# Swapping side chains on a nanobody against a chitin-binding protein

How can a binder cover exposed tryptophan rings while also satisfying the charges and backbone groups beside them, which are costly to strip of water? That is the problem posed by this target, a chitin-binding type-3 domain-containing protein from an unclassified Streptomyces. All structures and outcomes here come from comparing computed models, with nothing measured.

Target: MAQSDWDFAKYSVKFAGVTPPTGTPTPTPTPTPTSCKPAWNSSTAYTGGTEVSYEQHNWKAKWWTQNEVPGASTWGPWQDEGAC

Starting nanobody: QVQLVESGGGSVQAGGSLRLSCAASGSDYIIFNEGWFRQAPGKEREGVAALDLIGGSPYYADSVKGRFTVSLDNAKNTVYLQMNSLKPEDTALYYCAAFMRYKYSSSPGGTKWYWGQGTQVTVSA

Predicted structure:
């Protein structure tokens, strides 16, 4: 295996040719749900520990994820944190 | 073509230790996550331990925290799972997996999970 061809993401330009948003700005918290986190977005990249809401639940990322729907699989990147 | 090859599985008595290795082969991919999953008979697959290579924090399932350690040897392109204080409940087929995409792809949906074939870990009482 060629070592130079095995890039770890922390050293690459993320999404070469597409600069990811420098974090979608955290939206101003929605005042209505008291415990719901900002809504999940399919185009936003999330690192482990980040919390979002989706379908009236909060979800916490286990690891880096993008375009993976919360709850689509039990082994997936999103830990269900409960209803919000 | 990407291949993930696990090794280090086997049988051990409760309280024992094993170290799993995952060797990655392939070229021109960017890896975002790499880690270990397991599936016991009659159960759903679950994440055991993983490295978020962007965020830098390891993930551990609650059932393995304090007993298992995931690590990366960058020079060897090898991810390890050190499993200590093993319990019969840890018996499962252990998979190495990585969330990655081809480096030169322009497709936004090109990032996906790649899986090894698994290595069996059996822990006897």
């Amino acid at each position: 295996m060629a070592q130079s061809d095995w890039d770890f993401a922390k050293y690459s330009v993320k999404f070469a040719g597409v600069t990811p948003p420098t974090g979608t700005p955290t939206p101003t918290p929605t005042p209505t749900p008291t415990s719901c986190k900002p809504a999940w977005n399919s185009s936003t990249a999330y690192t482990g520990g980040t919390e979002v809401s989706y379908e009236q639940h909060n979800w916490k990322a286990k690891w880096w994820t993008q375009n993976e729907v919360p709850g689509a699989s039990t082994w997936g990147p999103w830990q269900d944190e409960g209803a919000c | 073509q990407v291949q993930l090859v696990e090794s280090g599985g086997g049988s051990v008595q409760a309280g024992g230790s094993l170290r799993l290795s995952c060797a990655a082969s392939g070229s021109d991919y960017i890896i975002f996550n790499e880690g270990w999953f397991r599936q016991a008979p009659g159960k759903e697959r679950e994440g055991v331990a993983a490295l978020d290579l962007i965020g830098g924090s390891p993930y551990y399932a609650d059932s393995v925290k304090g007993r298992f350690t995931v690590s990366l040897d960058n020079a060897k392109n090898t991810v390890y799972l050190q499993m200590n204080s093993l319990k019969p409940e840890d018996t499962a087929l252990y998979y190495c997996a990585a969330f990655m995409r081809y480096k030169y792809s322009s497709s936004p949906g090109g990032t996906k999970w790649y899986w090894g074939q698994g290595t069996q870990v059996t822990v006897s009482a």

Numbering runs sequentially along each chain, not by an antibody scheme. Each variant is built from and compared with the incumbent, the best design so far.

## I30R

Binder Ile30, in CDR1, rests against target Ala9. What is the predicted net effect of swapping it for arginine?

Prediction: A net loss in binding. Arg30 finds no stable partner, the pose shifts, and the binder loses some packing on target Trp6 and Phe8. A long, charged chain probably suits this nonpolar contact poorly.

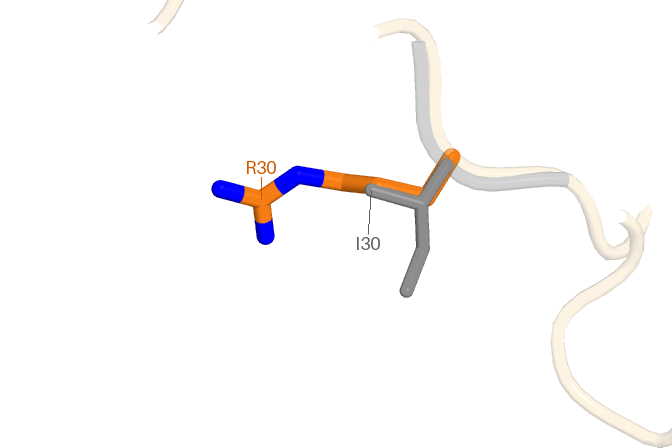
I30R, with the old side chain gray and the new orange; target residues, blue in close-ups, are too distant to appear here. Here and below, any dashes link polar atoms that lie close in one sampled model; the text goes by what most predictions agree on, which may be fewer bonds.

## P58A

Binder Pro58, in CDR2, has no lasting target contact. Is alanine expected to be enhancing, neutral or detrimental?

Prediction: Enhancing, and P58A is carried forward. Ala58 grazes target Phe15 and Val18, while binder Ile54 leaves target Thr47. These contacts explain little; removing proline may let the loop relax.

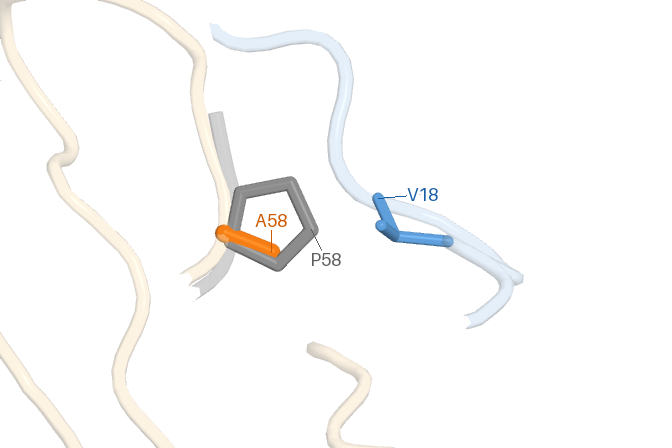
P58A with target Val18.

## L53P

Binder Leu53, in CDR2, lies against target Phe15. Would proline be expected to raise or lower binding?

Prediction: Lower it sharply, most likely. The binder can no longer be placed reliably. Proline restricts the backbone and may distort the loop carrying binder Asp52.

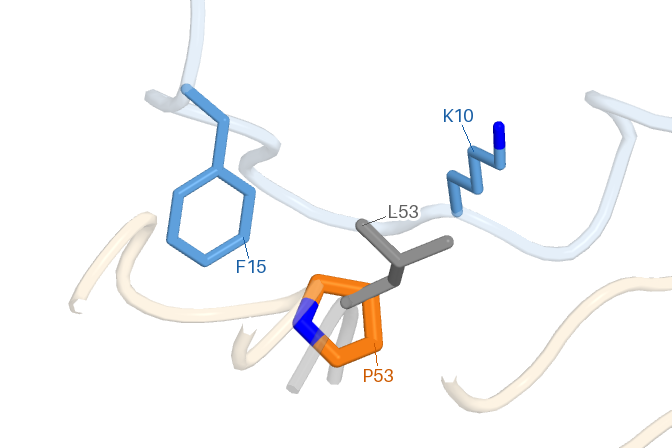
L53P laid onto the earlier pose, with target Lys10 and Phe15.

## F99W

Binder Phe99, in CDR3, contacts target Trp64 and Glu68. Would tryptophan strengthen the modelled grip?

Prediction: No, it weakens the grip greatly. No dependable pose emerges, perhaps because the double ring is too large for the space beside target Trp64.

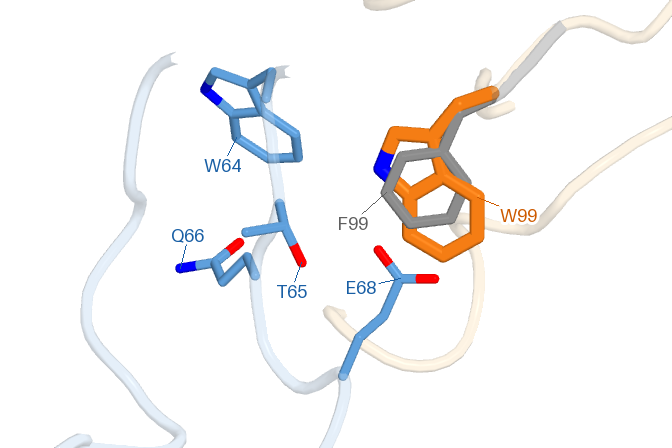
F99W laid onto the earlier pose, with target Trp64, Thr65, Gln66 and Glu68.

## D52N

Binder Asp52, in CDR2, hydrogen-bonds to the backbone of target Gly48 and Trp64 and touches target Trp63 and Trp64. What does asparagine do to predicted binding?

Prediction: A large net loss. The pose becomes uncertain although the side chain hardly changes size. Asparagine removes the charge and turns one acceptor oxygen into a donor group, which suggests that these backbone bonds need a carboxylate.

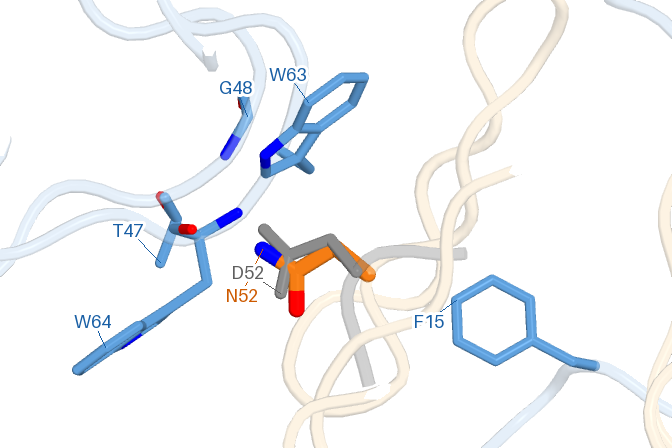
D52N laid onto the earlier pose, with target Gly48, Trp63 and Trp64.

## A58M

Binder Ala58 just reaches target Phe15 and Val18. How would methionine's effect on computed affinity be classed?

Prediction: Neutral, so alanine stays. In a shifted pose, Met58 lies against target Phe15, Pro20 and Pro21. Target Asp5 gains a salt bridge to binder Lys103 but loses contact with binder Ser27. The added packing brings no evident benefit.

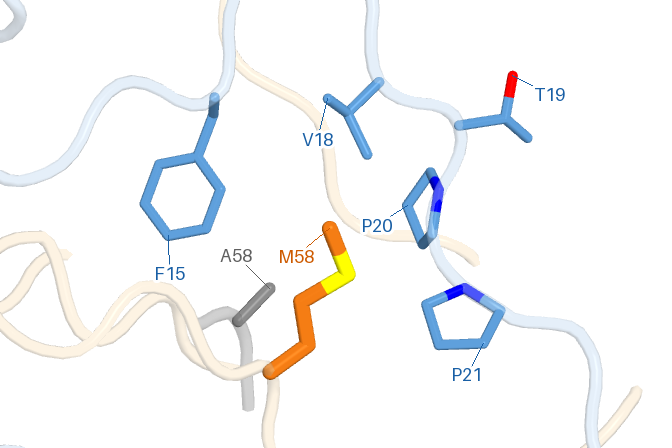
A58M with target Phe15, Pro20 and Pro21.

## F99H

Binder Phe99 sits against target Trp64 and Glu68. Should histidine raise or lower predicted binding?

Prediction: Raise it, most likely, and F99H joins the incumbent. His99 stays on target Trp64 but no longer packs against Glu68. Binder Thr111 now reaches target Trp64, and binder Asn74 reaches target Phe8. A smaller, more polar ring may suit this partly charged edge and let its neighbours close in.

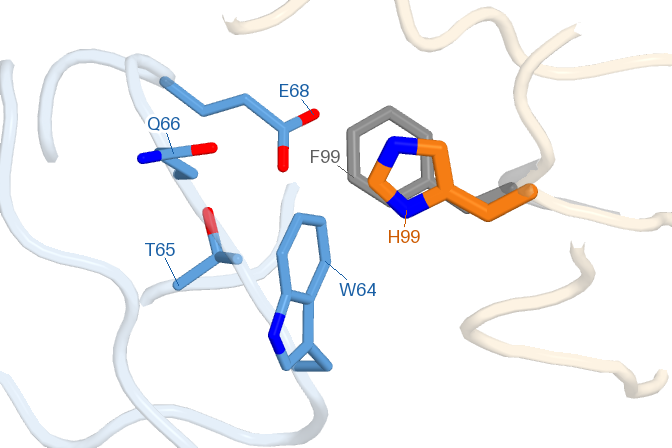
F99H with target Trp64, Thr65, Gln66 and Glu68.

## N33S and E34D

In CDR1, binder Asn33 contacts target Trp63 and Trp64 and hydrogen-bonds to the latter's backbone, while binder Glu34 brushes target Phe8. Would shortening both tighten the modelled grip?

Prediction: No, it weakens. Ser33 keeps the hydrogen bond but stops packing against target Trp64, Asp34 has no regular partner, and the pose shifts. Reduced tryptophan cover may be the cause, though the swaps are not separated.

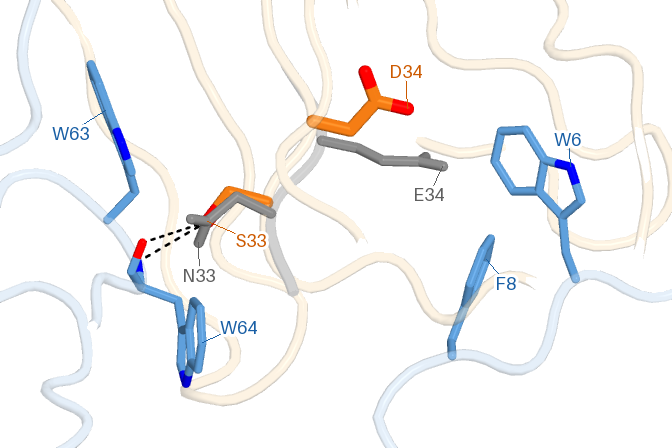
N33S and E34D with target Trp6, Phe8, Trp63 and Trp64.

## Y59I and T111Y

Binder Tyr59, in CDR2, lies against target Lys62 and Trp63, and binder Thr111, in CDR3, against target Trp64. What net effect is expected from isoleucine at 59 and tyrosine at 111?

Prediction: A large net loss in binding, with no trustworthy pose. Losing a flat ring at 59, crowding at 111, or both could be responsible.

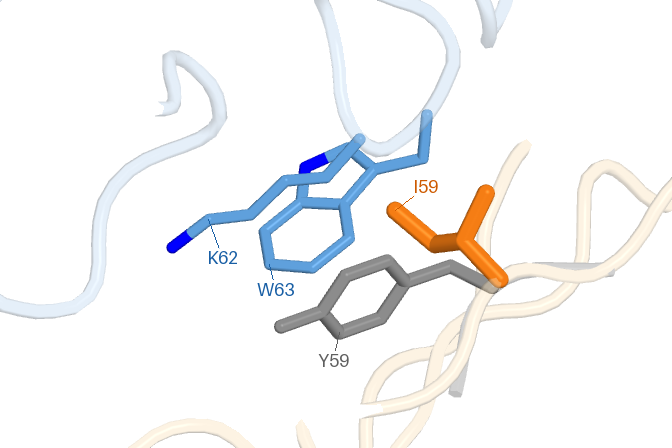
Y59I laid onto the earlier pose, with target Lys62 and Trp63.

## G26I and L53S

Binder Gly26, in CDR1, skims target Asp5 and Trp6, and binder Leu53 skims several target residues from Phe8 to Phe15. Are isoleucine and serine, respectively, expected to be enhancing, neutral or detrimental?

Prediction: Neutral, and neither is kept. Both lack stable contacts, the pose shifts, and other packing on target Trp6 and Phe8 disappears. The target's N-terminal stretch may therefore contribute little.

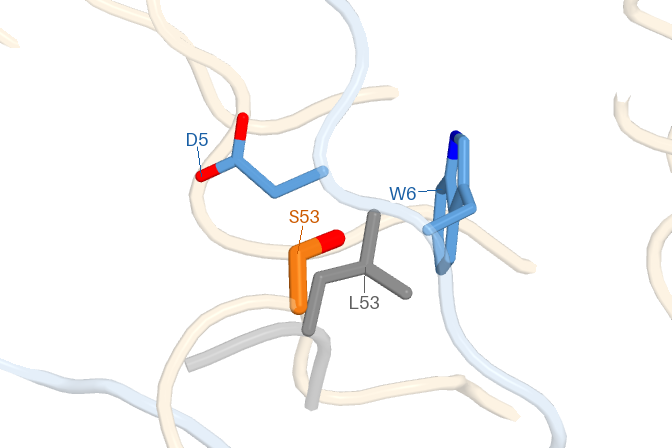
L53S with target Asp5 and Trp6.

## S27L and A50D

Binder Ser27, in CDR1, grazes target Asp5, and binder Ala50, in CDR2, meets target Trp63. Would leucine at 27 with aspartate at 50 raise or lower predicted binding?

Prediction: Lower it greatly, most likely. No convincing pose remains. Burying a charge against tryptophan is a plausible cause, but A50D is not tested alone.

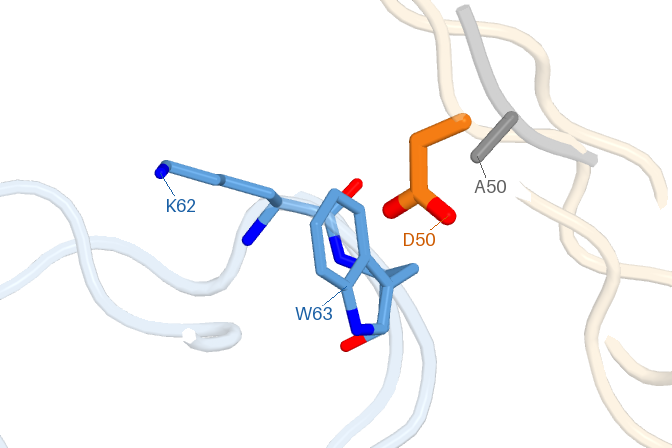
A50D laid onto the earlier pose, with target Lys62 and Trp63.

## I31Q and L53I

Binder Ile31, in CDR1, contacts target Trp6 and Phe8, while binder Leu53 lightly meets target Phe8, Tyr11 and their neighbours. Would glutamine at 31 and isoleucine at 53 strengthen the modelled grip?

Prediction: No, binding stays roughly where it is, and the incumbent stands. In a shifted pose, Gln31 keeps only target Trp6, while Ile53 settles on target Phe8 and Tyr11. The changes may cancel, or each may matter little.

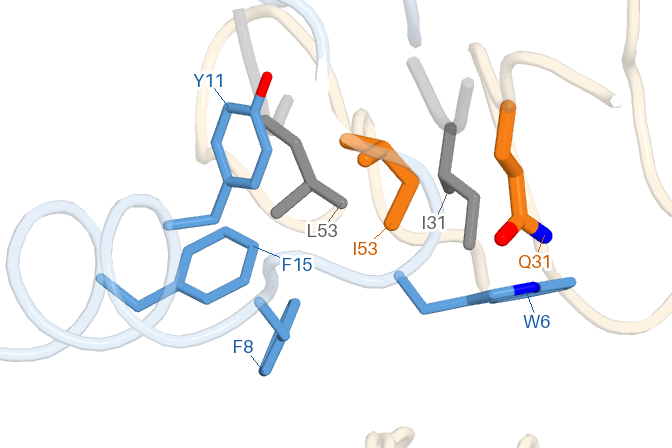
I31Q and L53I with target Trp6, Phe8, Tyr11 and Phe15.

## Y29L and D52G

Binder Tyr29, in CDR1, brushes target Trp6 and Asp7, and binder Asp52 bonds to the backbone of target Gly48 and Trp64. What is the predicted net effect of leucine at 29 and glycine at 52?

Prediction: A large net loss in binding, leaving the pose unresolved. Glycine cannot make those side-chain hydrogen bonds. The D52N result points to position 52, though Y29L may contribute.

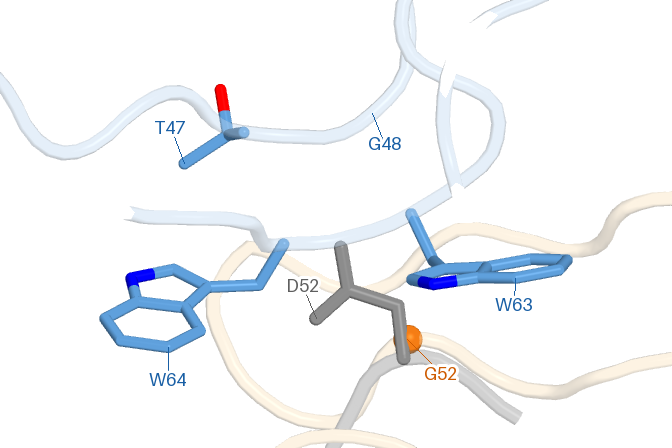
D52G with target Thr47, Gly48, Trp63 and Trp64.

## I31V and F32H

In CDR1, binder Ile31 touches target Trp6 and Phe8, and binder Phe32 touches target Trp64. How would valine at 31 and histidine at 32 be classed for computed affinity?

Prediction: Neutral, so neither is adopted. Both keep the same partners, suggesting that a smaller branched chain and another flat ring can do much the same work.

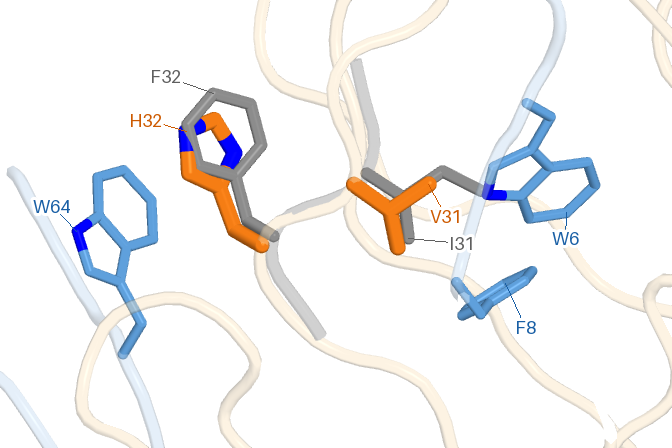
I31V and F32H with target Trp6, Phe8 and Trp64.

## G26L and A50I

Binder Gly26 skims target Asp5 and Trp6, and binder Ala50 rests on target Trp63. Would leucine at 26 with isoleucine at 50 be expected to raise or lower binding?

Prediction: Raise it, most likely, and both are carried forward. The binder adopts a different pose, with Ile50 on target Trp63 and Leu26 making no lasting contact. A larger nonpolar chain may cover the ring more fully, but neither swap can be credited alone.

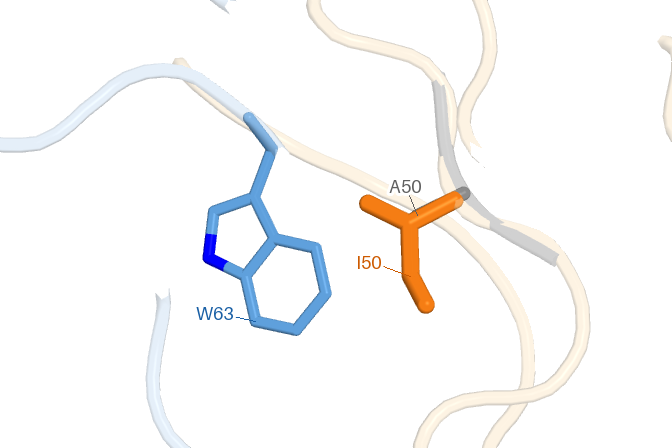
A50I with target Trp63.

## Y59D

Binder Tyr59 lies along target Lys62 and Trp63. Would aspartate firm up the modelled grip?

Prediction: No, it weakens the grip. Asp59 touches both residues but forms no salt bridge with the lysine. A small carboxylate probably replaces a broad aromatic face poorly.

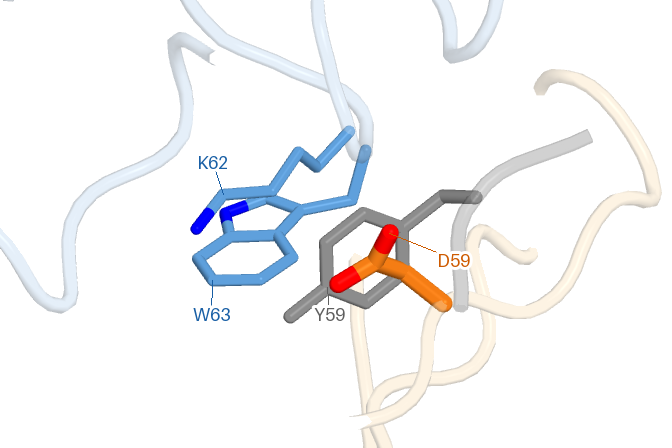
Y59D with target Lys62 and Trp63.

## W113L

Binder Trp113, in CDR3, spans target Trp63 and Trp75. What net change in binding is expected from leucine?

Prediction: A large net loss. Leu113 reaches only target Trp75, and binder Asn33 stops packing against target Trp64. A new hydrogen bond from binder His99 to target Glu68 does not compensate. Leucine appears too small to bridge the two rings.

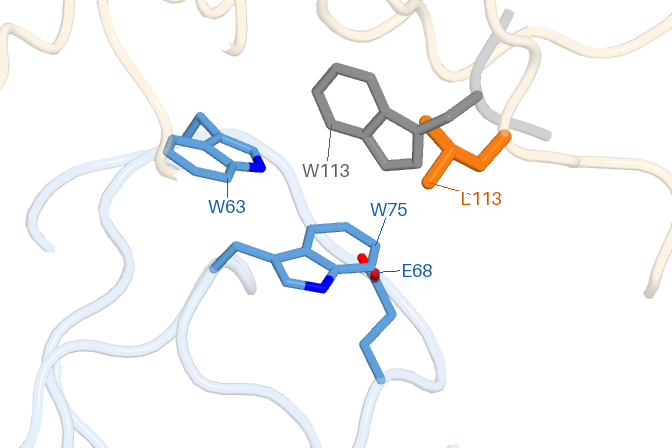
W113L with target Trp63, Glu68 and Trp75.

## N33W

Binder Asn33 nestles against target Trp63 and Trp64 and bonds to the latter's backbone. Is tryptophan expected to be enhancing, neutral or detrimental?

Prediction: Strongly detrimental. The binder finds no reliable placement. The bulky ring probably overfills the space and forfeits the hydrogen bond.

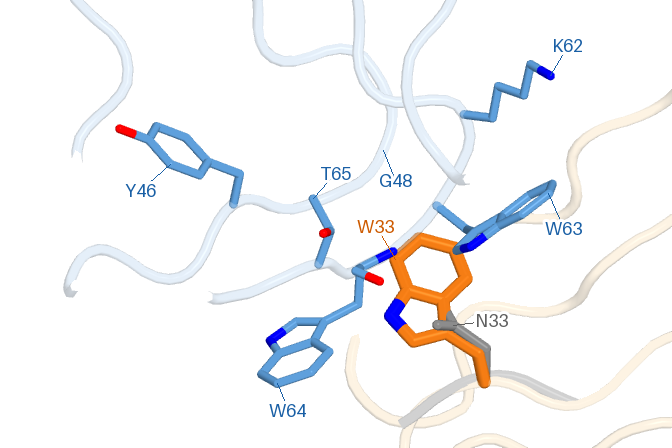
N33W laid onto the earlier pose, with target Tyr46, Trp63 and Trp64.

## What does this target want from a binder?

The best design carries G26L, A50I, P58A and F99H. It is predicted to bind far better than the start, with a confidently modelled interface.

Final nanobody: QVQLVESGGGSVQAGGSLRLSCAASLSDYIIFNEGWFRQAPGKEREGVAILDLIGGSAYYADSVKGRFTVSLDNAKNTVYLQMNSLKPEDTALYYCAAHMRYKYSSSPGGTKWYWGQGTQVTVSA

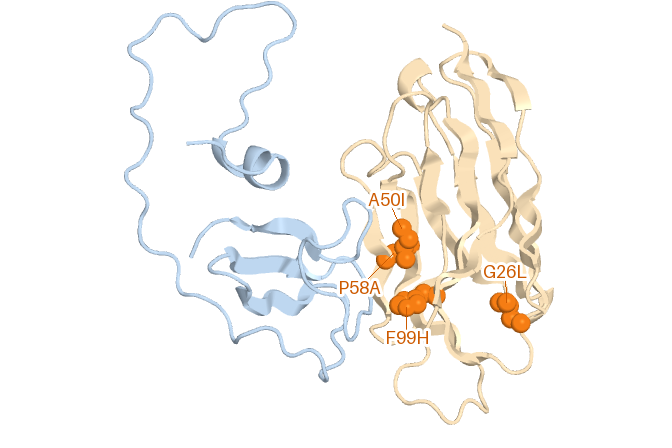
The final complex, with the target pale blue, the binder pale orange and the changed side chains as orange spheres.

The predictions favor a binder that surrounds three tryptophans in the target's loops. Target Trp63 is covered by binder Phe37, Ile50, Tyr59 and Trp113; target Trp64 by binder Phe32, Ile54, His99 and Thr111; and target Trp75 by binder Phe37, Trp113 and Trp115. The preferred side chains are broad aromatics at 59 and 113, a compact polar ring at 99 and, judging from paired swaps, a nonpolar chain at 50.

Within that cover, the predictions favor small polar residues that bond to the target's backbone: asparagine at 33 and aspartate at 52. Binder Glu44 adds a hydrogen bond to target Thr74, though no swap tests it.

The models discourage tryptophan at 33 or 99, proline at 53, arginine at 30, loss of the carboxylate at 52, and aspartate at 59 or probably 50. Extra contacts with the target's N-terminal stretch show no clear benefit, and the final predicted interface rests on the tryptophan-bearing loops.